User: A lone tyrosine, set among acidic residues on a helix, marks this site on a phage tail protein from Macrococcus. The binder is a nanobody, numbered sequentially rather than by an antibody scheme.

Target: MAKQIELTVDYEKGTKKVFKMKVLTGLHTMRAMRLGAKLEKLNDSKDKEAVLSEIDLIEELLDLITDAYKEQFTKDEMLEGISQSDFYDVLQEQLAMIAAPDIQSKDTKDFLEKKKN

Starting nanobody: DVQLVESGGGLVQPGGSLRLSCAYSGSGIKLKGADWYRQAPGKERELVAGIVRQYSTSADSTNYADSVKGRFTISRDSAKNTVYLQMNSLKPEDTAVYYCNAEFRRGFGLNNYWGQGTQVTVSS

What does S56Y in CDR2 do?

Model: Every structure and binding change here is computed, not measured. Binder S56 rests against target Q4, and its backbone hydrogen-bonds to Q4 and E93. With tyrosine, predicted affinity is far lower. The model cannot place the nanobody reliably, perhaps because the ring lacks room.

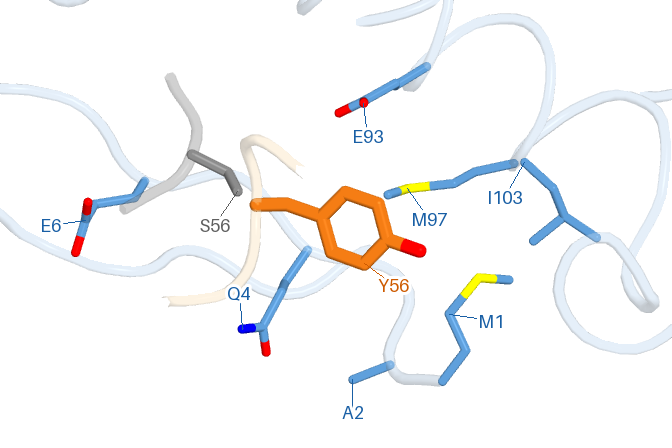
S56Y near target Q4, E6 and E93, with the old side chain gray, the new one orange and target residues blue. The close-ups each come from a single predicted structure, whose polar contacts are dashed; the text counts only contacts that most of the models share.

User: And Q54M with Y55R?

Model: Binder Q54 touches target M1, while Y55 lies against target D86, D89 and V90 and hydrogen-bonds to D89 and E93. Predicted binding is weaker. M54 has no steady partner, and R55 forms salt bridges with target D86 and E93. The nanobody shifts and loses its S56 contacts, which may outweigh those bridges.

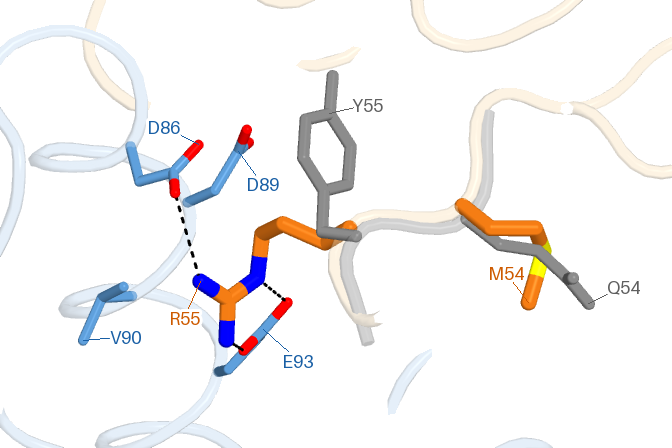
Y55R and Q54M near target D86, D89 and E93, with the old binder overlaid on the new pose.

User: What about Y55L with S58H?

Model: Besides that tyrosine, this round replaces a serine hydrogen-bonded to target E6. The pair is expected to reduce affinity. L55 covers the tyrosine's patch and H58 bonds to target D86, but the pose moves. Losing the S56 contacts is again a plausible cost.

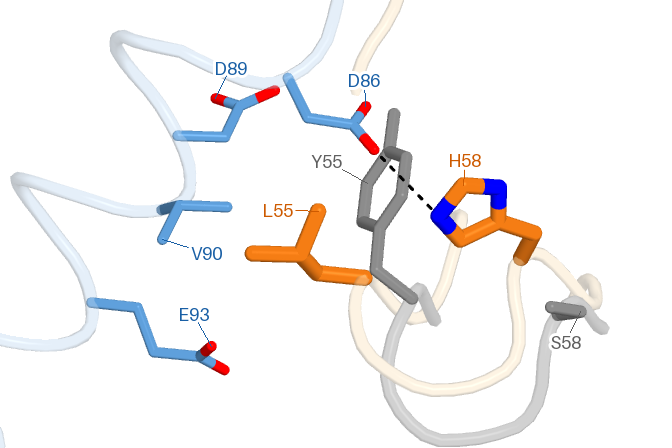
Y55L and S58H near target D86, D89 and V90, with the old binder overlaid on the new pose.

User: How do K30I and G109P fare?

Model: K30 in CDR1 pairs with target D86 and D89 and bonds to the S85 backbone; G109 in CDR3 grazes target N43. By the model, this variant is much less likely to bind. No dependable pose emerges, and either the lost charge or a stiffened loop could be responsible.

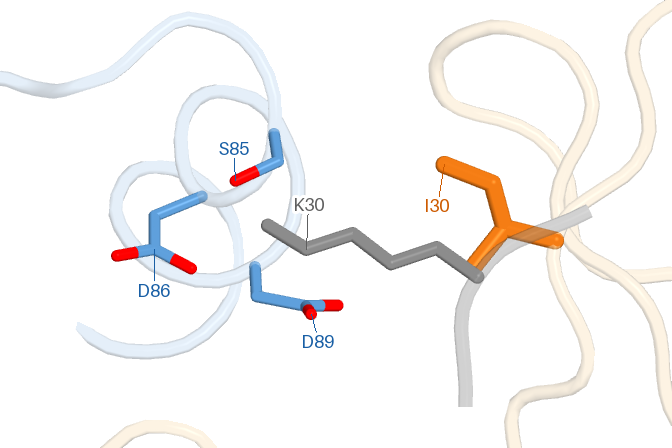
K30I beside target S85, D86 and D89.

User: What happens with Y55A alone?

Model: It removes the ring lying on target D86, D89 and V90. Predicted affinity is higher, making this the best design so far. A55 still touches target D86 and keeps its backbone bond to E93. Binder K32 gains a salt bridge to target E93, and binder R53 one to D86, though K30 and S56 lose some contacts. A smaller side chain may let those basic neighbours reach the acidic helix.

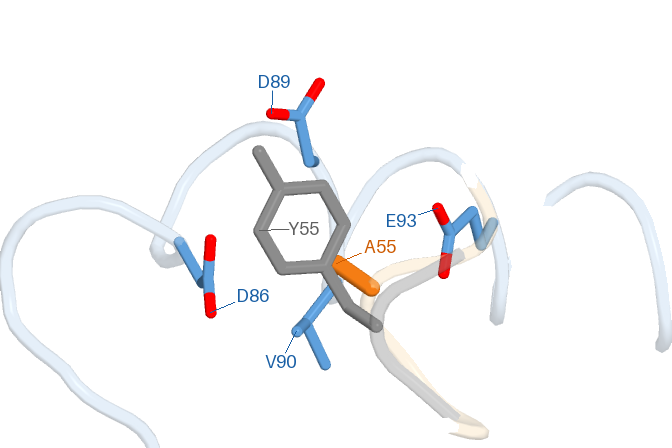
Y55A beside target D86, D89, V90 and E93.

User: With Y55A carried forward, what do G50I and F108A do?

Model: Binder G50 brushes target F111, and F108 nestles among target L39, E54, I58, L61, Y88 and L91. Predicted binding weakens. I50 now presses on target F111, but A108 reaches only Y88. Emptying that largely hydrophobic pocket is the likelier cause, although the substitutions are not separated.

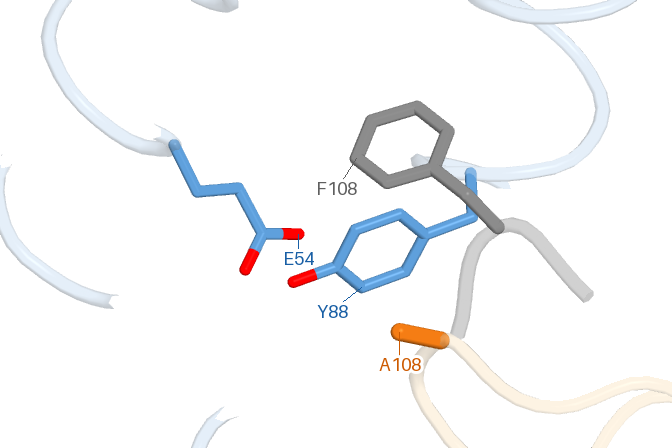
F108A near target E54 and Y88, with the old binder overlaid on the new pose.

User: And S56K with S58N?

Model: Binder S56 now pairs backbone to backbone with target E6 and hydrogen-bonds to E93 and Q94; S58 also bonds to target E6. Predicted affinity falls sharply. The placement is uncertain, but lysine, like tyrosine earlier, may be too large for position 56.

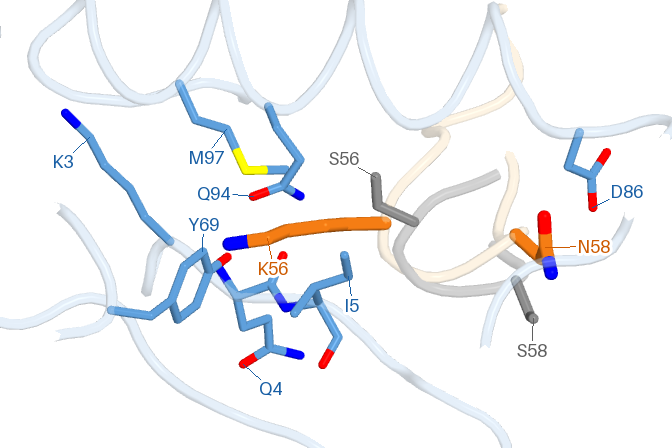
S56K and S58N laid onto the earlier pose, near target Q4, I5 and Q94.

User: What does K30R change?

Model: The lysine contacts target S85 and forms a salt bridge with D86. Arginine is expected to reduce affinity. It keeps both partners, so the contacts do not explain the loss.

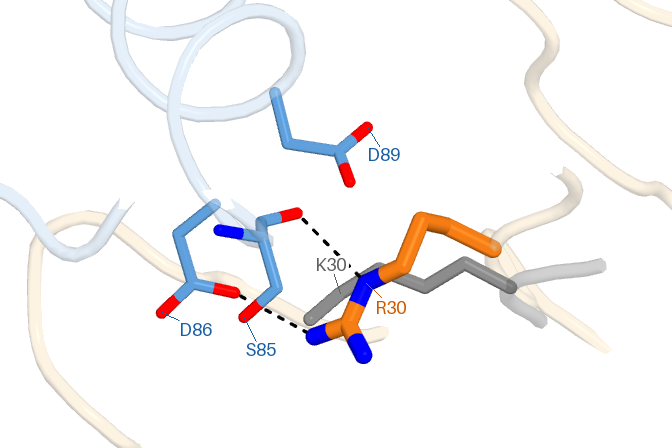
K30R beside target S85, D86 and D89.

User: How about S58G with G109L?

Model: Binder S58 bonds to target E6, and G109 only skims target N43. The model rates this variant less likely to bind. L109 settles against N43 and binder K30 regains target D89, but G58 holds nothing steadily. The missing E6 bond or altered loop flexibility could account for it.

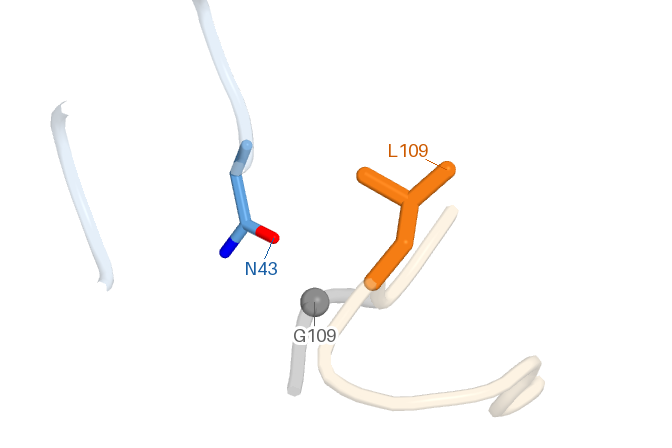
G109L beside target N43.

User: What about D35W?

Model: Binder D35 makes a salt bridge with target K114. Predicted affinity is about unchanged, and the substitution is not kept. Tryptophan leans on target D107 and F111, while binder L47 loses target K114 and K115, apparently an even trade.

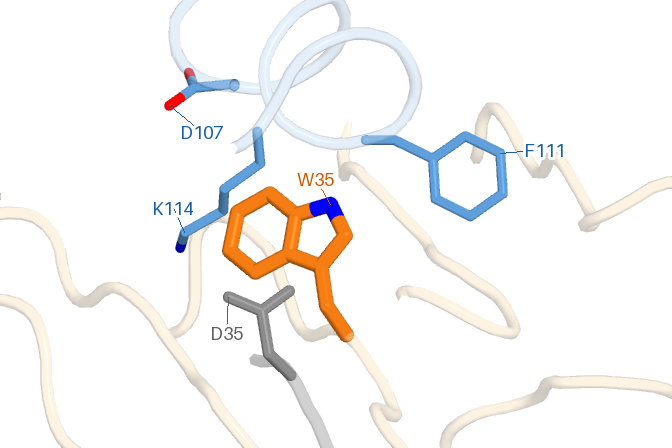
D35W near target D107, F111 and K114.

User: And Q54I with S58Y?

Model: In the best design so far, Q54 hydrogen-bonds to target D107 and S58 to target E6. Together the substitutions are expected to enhance affinity, and both are carried forward. I54 touches target M1, while Y58 lies along target E6 and K16 and hydrogen-bonds to K16. Broader contact with the target's strands may outweigh the contacts lost at its K114 and K115, though neither substitution can be credited alone.

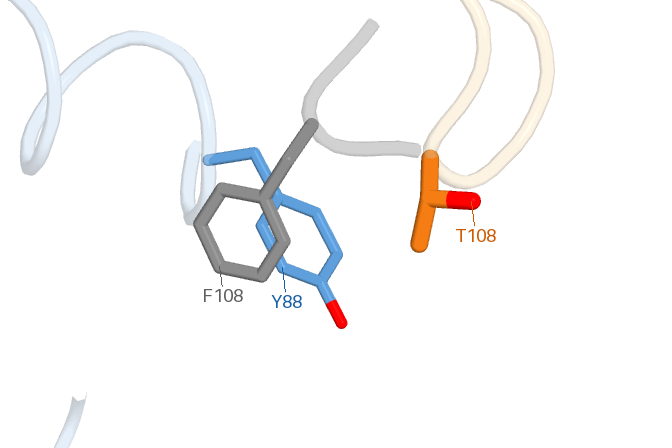
F108T, the subject of a separate round, near target Y88, with the old binder overlaid on the new pose.

User: Where does F108T come in the order, and what does it do?

Model: That round comes just before Q54I with S58Y, on the design carrying only Y55A, where F108 fills the pocket around target L39, I58, Y88 and L91. Predicted binding is far weaker, so it is not kept. The pose shifts and threonine touches only target Y88, suggesting it is too small and polar for the pocket. The subsequent Q54I and S58Y design therefore retains F108.

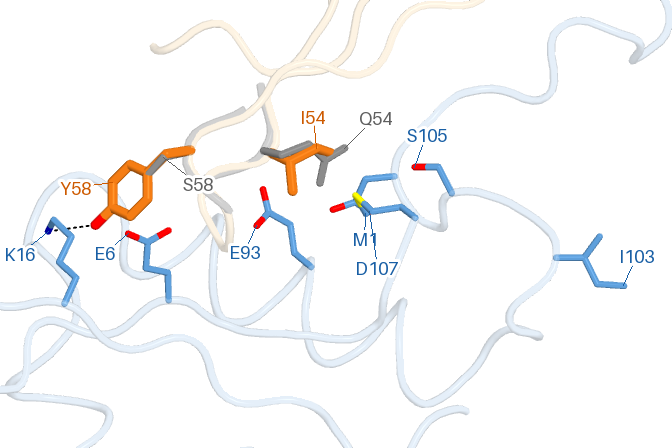
S58Y and Q54I near target M1, E6, K16 and D107.

User: From the design with I54, A55 and Y58, what do S56K and Y58E do?

Model: Binder S56 bonds to target E6, E93 and Q94, and Y58 covers target E6 and K16. Predicted affinity is much lower. K56 pairs with target E93, but E58 finds no steady partner, the nanobody moves, and its R53 loses both salt bridges. Crowding at 56 and repulsion between E58 and target E6 are both plausible.

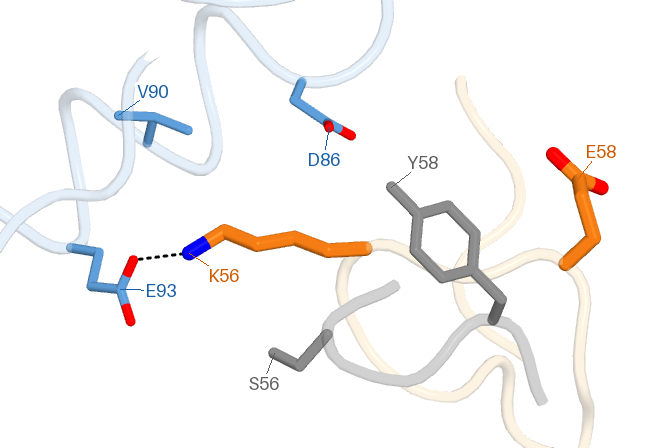
S56K and Y58E near target D86, V90 and E93, with the old binder overlaid on the new pose.

User: What about V52D with Y58V?

Model: Binder V52 has no stable target contact, whereas Y58 engages target E6 and K16. By the model, binding becomes far less likely. The pose changes and neither new residue holds the target. Valine may be too short, and aspartate may disturb CDR2 itself.

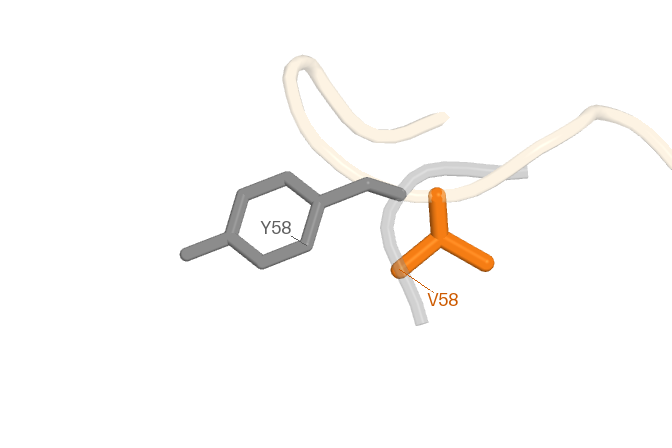
Y58V with the old binder overlaid on the new pose and no target residue close enough to draw.

User: How do Y58H and F108I fare?

Model: They replace the ring on target E6 and K16 and the ring in the pocket beside target Y88. The pair is expected to reduce affinity greatly. H58 keeps target E6 but loses K16, and I108 reaches only target E54 and Y88. Hydrophobicity without phenylalanine's reach seems insufficient, though histidine may share the blame.

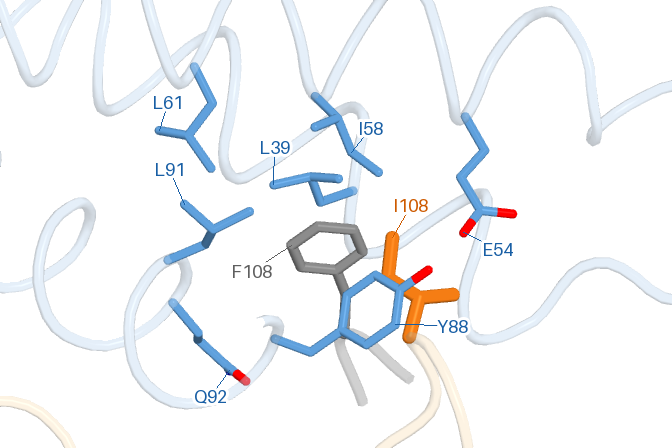
F108I among target L39, E54, I58, Y88 and L91.

User: And K32M?

Model: Binder K32 forms a salt bridge with target E93. With methionine, predicted binding is much weaker. No reliable pose is found; since the two side chains are similar in size, the charge probably matters.

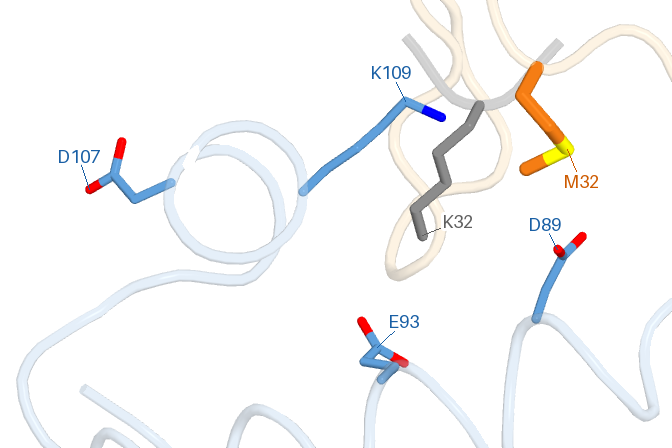
K32M near target D89, E93, D107 and K109.

User: Which design comes out best overall?

Model: The one carrying Q54I, Y55A and S58Y. Its interface is confidently modelled, and its predicted affinity is far higher than the starting nanobody's.

Final nanobody: DVQLVESGGGLVQPGGSLRLSCAYSGSGIKLKGADWYRQAPGKERELVAGIVRIASTYADSTNYADSVKGRFTISRDSAKNTVYLQMNSLKPEDTAVYYCNAEFRRGFGLNNYWGQGTQVTVSS

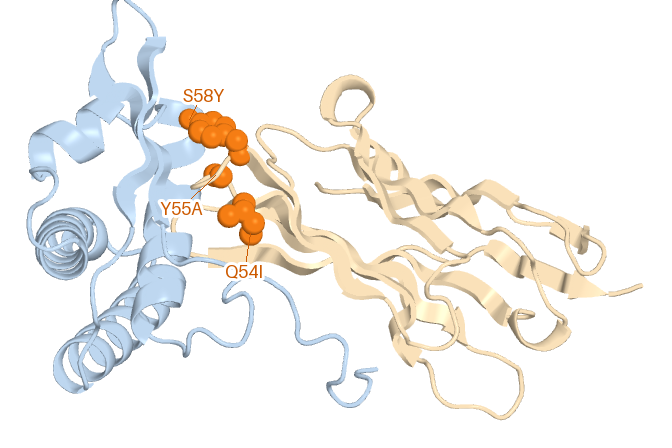
The final complex, with the target pale blue, the binder pale orange and the changed side chains as orange spheres.

User: What does this target want from a binder?

Model: The predictions favor phenylalanine at binder position 108, filling the pocket beside target Y88, and positive charges from binder K30, K32, R53 and R105 facing target D86, D89 and E93. In CDR2 they favor a small alanine at 55, a hydrogen-bonding serine at 56, and isoleucine at 54 together with tyrosine at 58, reaching target M1, E6 and K16. They argue against bulk at 56, smaller side chains at 108, removing the charge at 32, and replacing K30, even with arginine.